The PepSY domain-containing protein from Paracoccaceae poses a problem of mixed chemistry. Its site spreads over a helix, strands and loops, where leucine, valine and aromatic side chains lie among acidic and other polar groups. A binder has to cover the hydrophobic surface without stranding those groups away from water or a partner.

The target sequence is: MIAPSALMAQDVPPADSKPLSEILAGIEADLGTDLDHFDEVDWDDDGYYDIEYRTADNREVRVRIDPVTGEAIQR

The starting design, a helical minibinder of 75 residues, is: MVEENIRFAARNARKHLERVEAGKADSPLPIVRLFKLFYKEIKRRGASPAQLARFERLERYFLREFYRRLRRARH

The predicted pose of the binder on its target:
């Protein structure tokens, strides 16, 4: 099934989304020791994961992640 | 993939407990939000009733440990 999910409120991630554990592990791998911890991991019904994490130098970073690609969405 | 998500949730909850014991965190919300989102994820990925029940017990364990460690950290 191919649908433009960006036009619909989504209560859950699409069926073809990456596993949540894989998405978070990718962030852990990209940041390495610069990542201290995740503060918040949420699903936004606009169609993305809303993830907050804190860096080793105590900065709070918020990112929106496309659940299918695992890539950050600019906003 | 269900078991991978459960392990990831548990790992991150343990990291939060470590921060609580070190006096670096004092909120249960990171555990509550983590388990809420991962519950939806594993259910969507086909977790059995036994796996769901185990995940619920795991959440209760981590919340109990959170409050216990929070009390210790304040002393």
């Amino acid at each position: 099934m191919i649908a433009p999910s960006a036009l619909m409120a989504q209560d859950v991630p699409p069926a073809d989304s990456k596993p949540l554990s894989e998405i978070l592990a990718g962030i852990e791998a990209d940041l390495g020791t610069d990542l201290d911890h995740f503060d918040e991991v949420d699903w936004d019904d606009d169609g993305y994961y809303d993830i907050e994490y804190r860096t080793a130098d105590n900065r709070e970073v918020r990112v929106r992640i496309d659940p299918v690609t695992g890539e950050a969405i600019q906003r | 993939m269900v078991e991978e998500n459960i392990r990831f949730a548990a790992r991150n909850a343990r990291k939060h407990l470590e921060r609580v014991e070190a006096g670096k965190a004092d909120s249960p919300l990171p555990i509550v939000r983590l388990f809420k989102l991962f519950y939806k994820e594993i259910k969507r990925r086909g977790a059995s009733p036994a796996q769901l029940a185990r995940f619920e017990r795991l959440e209760r364990y981590f919340l109990r440990e959170f409050y216990r460690r929070l009390r210790r950290a304040r002393h």

All structures and outcomes here are computed, so they are plausible predictions that no measurement has checked. Each variant is compared with its parent, the best design up to that point.

Binding to the target after Glu41Lys is predicted to be reduced. In the parent, Glu41 on the binder's second helix rests against target Leu20, but with lysine no reliable bound arrangement emerges. Reversing the charge, or lengthening the side chain, seems to suit this spot poorly.

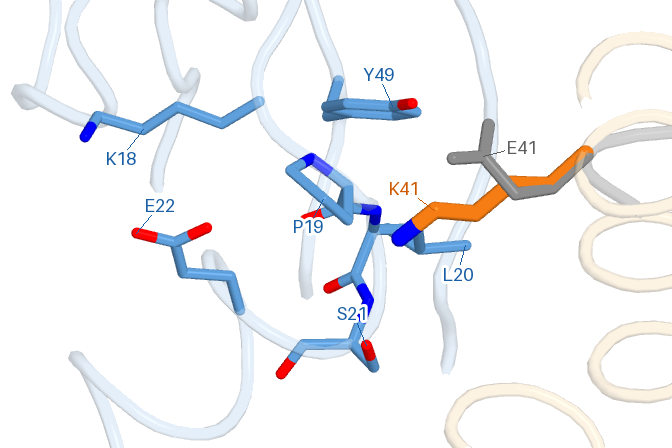
Glu41Lys is overlaid on the parent's pose, with the old side chain gray, the new one orange, and target residues including Pro19, Leu20 and Tyr49 blue. Each close-up shows one of several predicted models, with close polar atoms joined by dashes; the description keeps to bonds found in a majority of the models.

Predicted binding after Phe38Asn is weaker. The binder's Phe38, on the second helix, lies against target Leu20, Ser21 and Leu24, and the variant cannot be placed with confidence. A small polar amide is probably a poor replacement for a ring covering leucines.

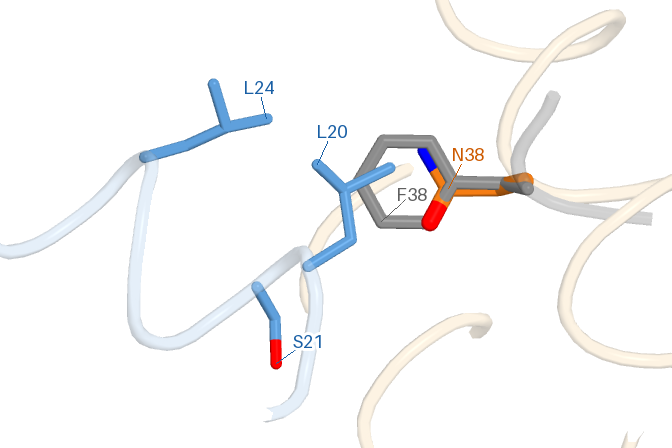
Phe38Asn is shown with target Leu20, Ser21 and Leu24.

Relative to the parent, Leu37Ile is expected to bind far better. Leucine at this second-helix position touches only target Val41, whereas isoleucine also reaches Leu20, Asp42 and Trp43. The side chains are isomers, so the gain likely comes from shape, with branching nearer the backbone fitting the target's strand more closely. Ile37 is carried forward.

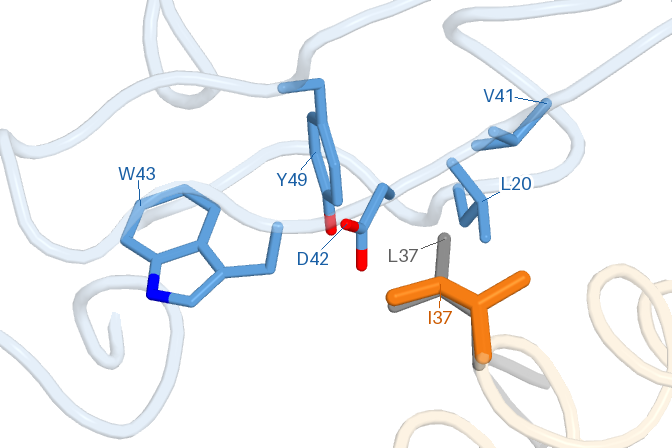
Leu37Ile is shown with target Leu20, Val41, Asp42, Trp43 and Tyr49.

Modelled binding to the target after Arg33Met is greatly reduced. Arg33, on the binder's second helix, lies along target Glu40 and forms a salt bridge with it, while the methionine variant has no dependable pose. A nonpolar side chain may be unwelcome beside this carboxylate.

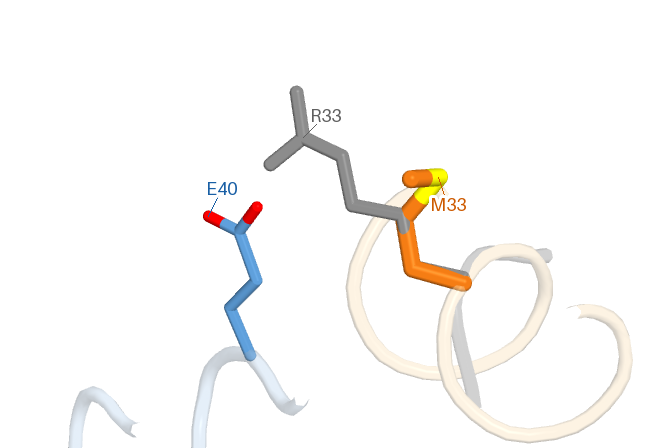
Arg33Met is overlaid on the parent's pose beside target Glu40.

Binding after Phe8Ser is predicted to be much weaker. From the binder's first helix, Phe8 covers target Ser21, Leu24, Ala25, Glu28 and Phe38. Serine is presumably too small and polar to fill that space, and the complex becomes uncertain.

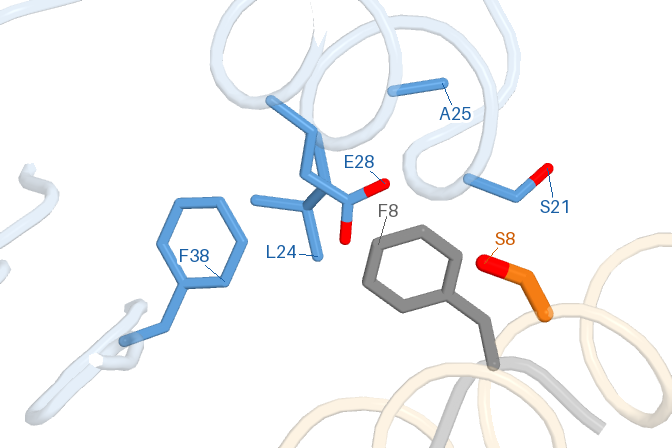
Phe8Ser is shown with target Ser21, Leu24, Ala25, Glu28 and Phe38.

Relative to the parent, Arg33Asn is expected to bind about the same. Asparagine gives up the salt bridge and only grazes target Glu40, so that ion pair appears dispensable. Set beside the methionine result, this suggests that polarity matters more here than positive charge. The parent keeps Arg33.

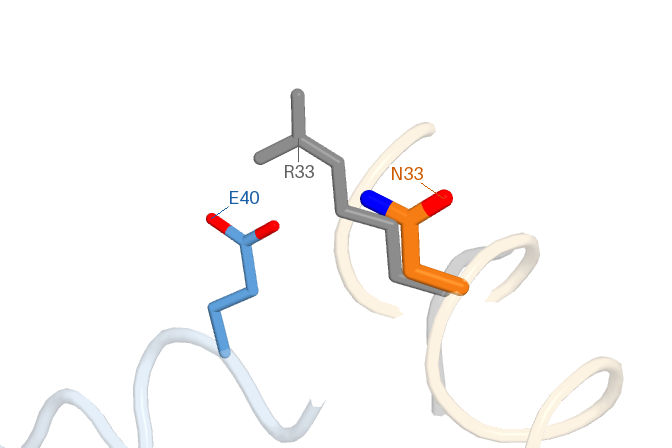
Arg33Asn is shown beside target Glu40.

Computed binding to the target after Arg45Glu falls sharply. Arg45, on the binder's second helix, hydrogen bonds to the backbone of target Ser17 and Lys18 and to the Ser17 side chain. Glutamate cannot donate such bonds, which may be why the variant finds no convincing pose.

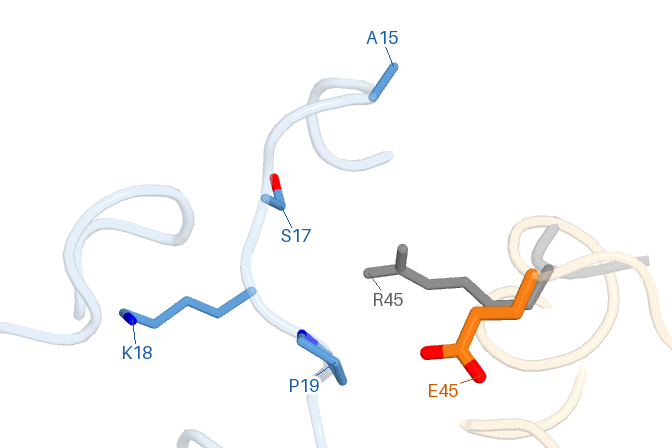
Arg45Glu is shown with target Ala15, Ser17, Lys18 and Pro19.

Predicted binding after Phe8Tyr is stronger. The ring still lies on target Ser21, Leu24, Ala25 and Glu28, loses touch with target Phe38, and gains a hydrogen bond to Glu28. The binder's own Phe38 also picks up contact with target Ser21. Tyrosine seems to suit a hydrophobic patch with an acidic rim, and Tyr8 is carried forward.

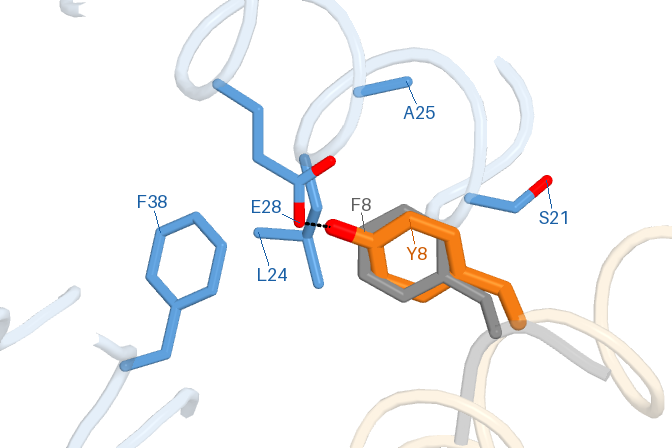
Phe8Tyr is shown with target Ser21, Leu24, Ala25, Glu28 and Phe38.

Relative to the parent, Arg44Glu is expected to bind far worse. Arg44, on the binder's second helix, leans on target Val12 and Pro13 and hydrogen bonds to Ser17 and the Pro14 backbone. Glutamate holds no lasting contact, and the binder sits differently. A shorter, negative side chain likely lacks both the reach and the donor groups for this loop.

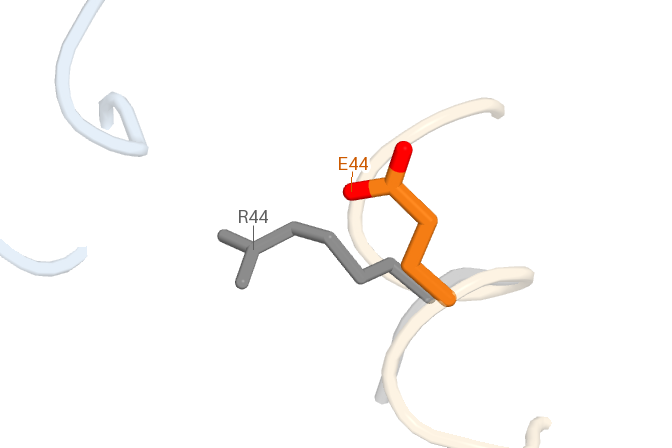
Arg44Glu is shown with the parent overlaid on the variant's pose and no target residue near enough to draw.

Modelled binding to the target after Glu41Ala is greatly reduced. In this parent, Glu41 both touches target Leu20 and hydrogen bonds to its backbone, while alanine leaves the placement unresolved. Since lysine also fares poorly, the position probably needs a hydrogen bond acceptor, which neither replacement side chain supplies.

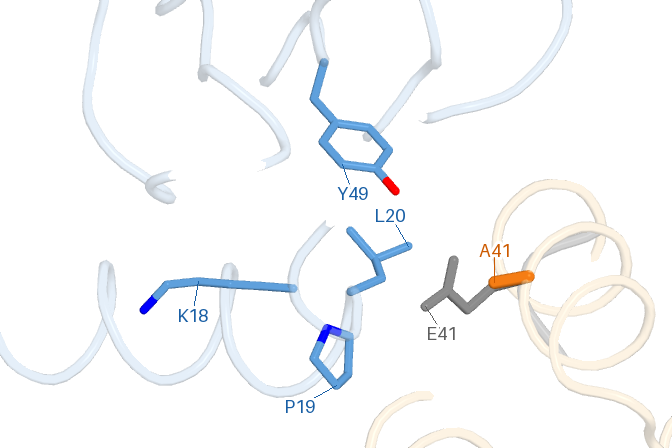
Glu41Ala is overlaid on the parent's pose with target Lys18, Pro19, Leu20 and Tyr49.

Binding after Phe55Leu is predicted to be much weaker. Neither residue at this third-helix position contacts the target consistently. Elsewhere, binder Phe38 loses target Ser21 and binder Arg44 loses target Val12, although binder Arg45 gains target Pro19. The larger ring may support the second helix from within the binder.

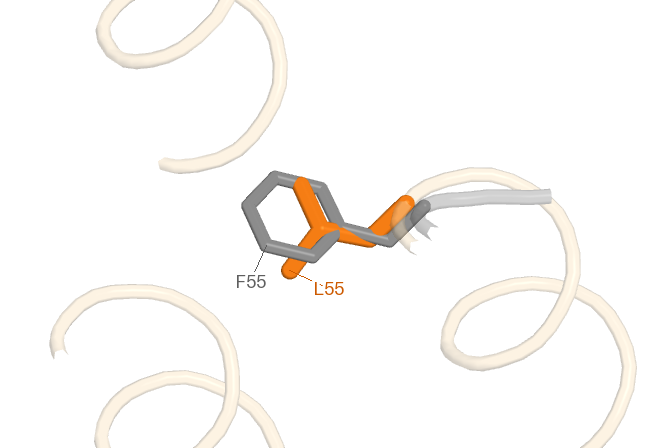
Phe55Leu is shown with no target residue close enough to draw.

Relative to the parent, Asn5Leu is expected to bind far worse. Asn5, on the binder's first helix, hydrogen bonds to both the backbone and side chain of target Ser21. Leucine is similar in size but yields no trustworthy pose, which points to the amide chemistry as the important feature.

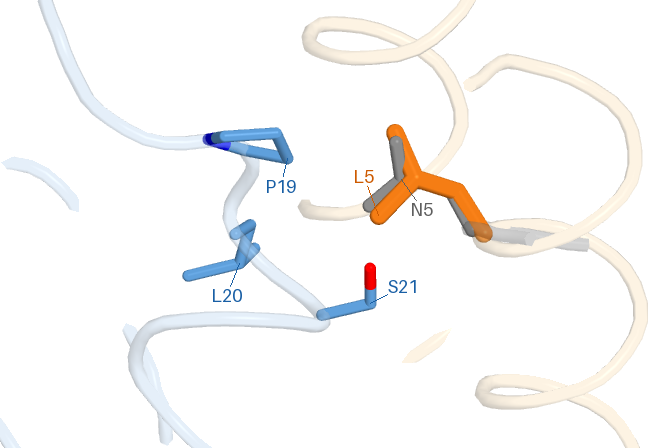
Asn5Leu is overlaid on the parent's pose with target Pro19, Leu20 and Ser21.

Computed binding to the target after Met1Ile is reduced. Both side chains touch target Pro19 from the binder's N-terminal loop, but binder Phe38 loses contact with target Ser21. The stiffer, branched residue may shift the fit, though its own contacts do not explain the decline.

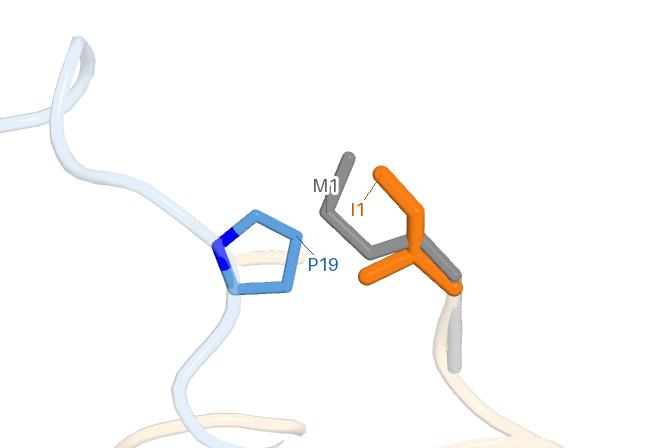
Met1Ile is shown beside target Pro19.

Predicted binding after Ile31Ser is much stronger. This second-helix position has no stable target contact before or after, but its neighbours change. Binder Pro30 now meets target His37 and Asp39, and binder Arg33 hydrogen bonds to the Asp39 backbone. In exchange, binder Ile37 leaves target Trp43, and binder Arg44 loses its bond to the backbone of target Pro14. Less bulk may let this end of the helix settle against the strand. Ser31 is carried forward.

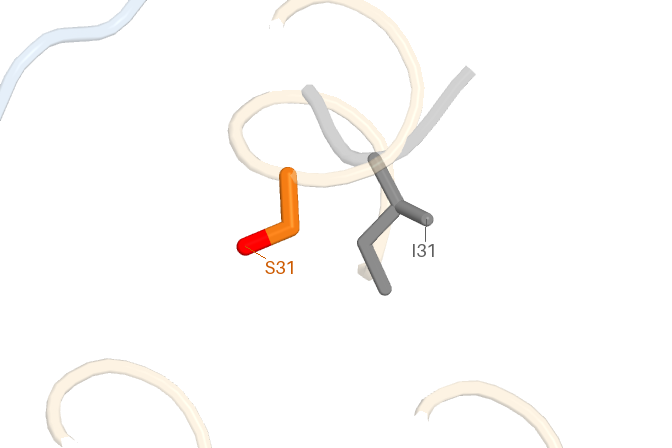
Ile31Ser is shown with no target residue close enough to draw.

Relative to the parent, Glu56Arg is expected to bind about the same. Neither side chain engages the target steadily from the binder's third helix, which probably explains why the charge reversal is tolerated. The parent keeps Glu56.

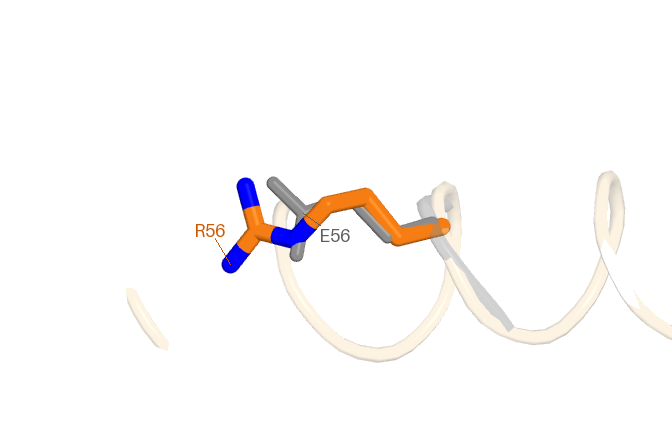
Glu56Arg is shown with no target residue close enough to draw.

Modelled binding to the target after Leu34Tyr drops steeply. Leu34, on the binder's second helix, touches target Val41, and tyrosine reaches Leu24 as well. However, binder Pro30 loses target His37, binder Arg33 loses its bond to the backbone of target Asp39, and binder Arg44 loses target Val12. The larger ring may prop the helix away from the surface.

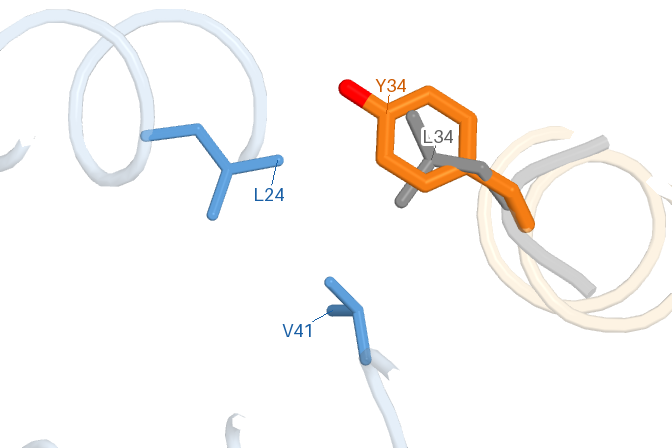
Leu34Tyr is shown with target Leu24 and Val41.

The best design overall combines Leu37Ile, Phe8Tyr and Ile31Ser. It has a confidently modelled interface and is predicted to bind far better than the starting design.

Its sequence is: MVEENIRYAARNARKHLERVEAGKADSPLPSVRLFKIFYKEIKRRGASPAQLARFERLERYFLREFYRRLRRARH

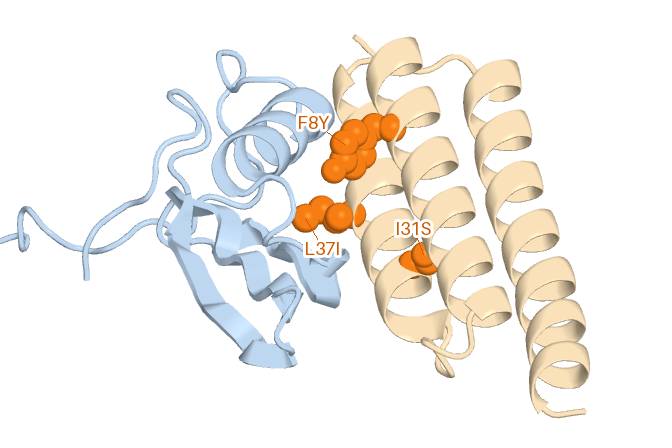
The whole final complex shows the target in pale blue and the binder in pale orange, with the side chains from Phe8Tyr, Ile31Ser and Leu37Ile as orange spheres.

The predictions favor a closely fitted hydrophobic centre bordered by hydrogen bonds. On the binder, that means aromatic rings at positions 8 and 38 over the target's helix, with tyrosine at 8 to reach target Glu28. Against target Val41, they favor leucine at binder position 34 and isoleucine at 37. At the border, they favor an amide at binder position 5 for target Ser21, a carboxylate at 41 for the backbone of target Leu20, and arginines at 44 and 45 for the target loop from Val12 to Lys18. Binder position 33 appears to want a polar residue, and position 1 prefers methionine to isoleucine. Away from direct contact, the binder does better with serine at 31 and phenylalanine at 55, while position 56 accepts either charge.

The predictions argue against small polar replacements for the binder's interface rings, acidic residues at 44 or 45, nonpolar ones at 5 or 33, removal of the carboxylate at 41, and a bulky ring at 34.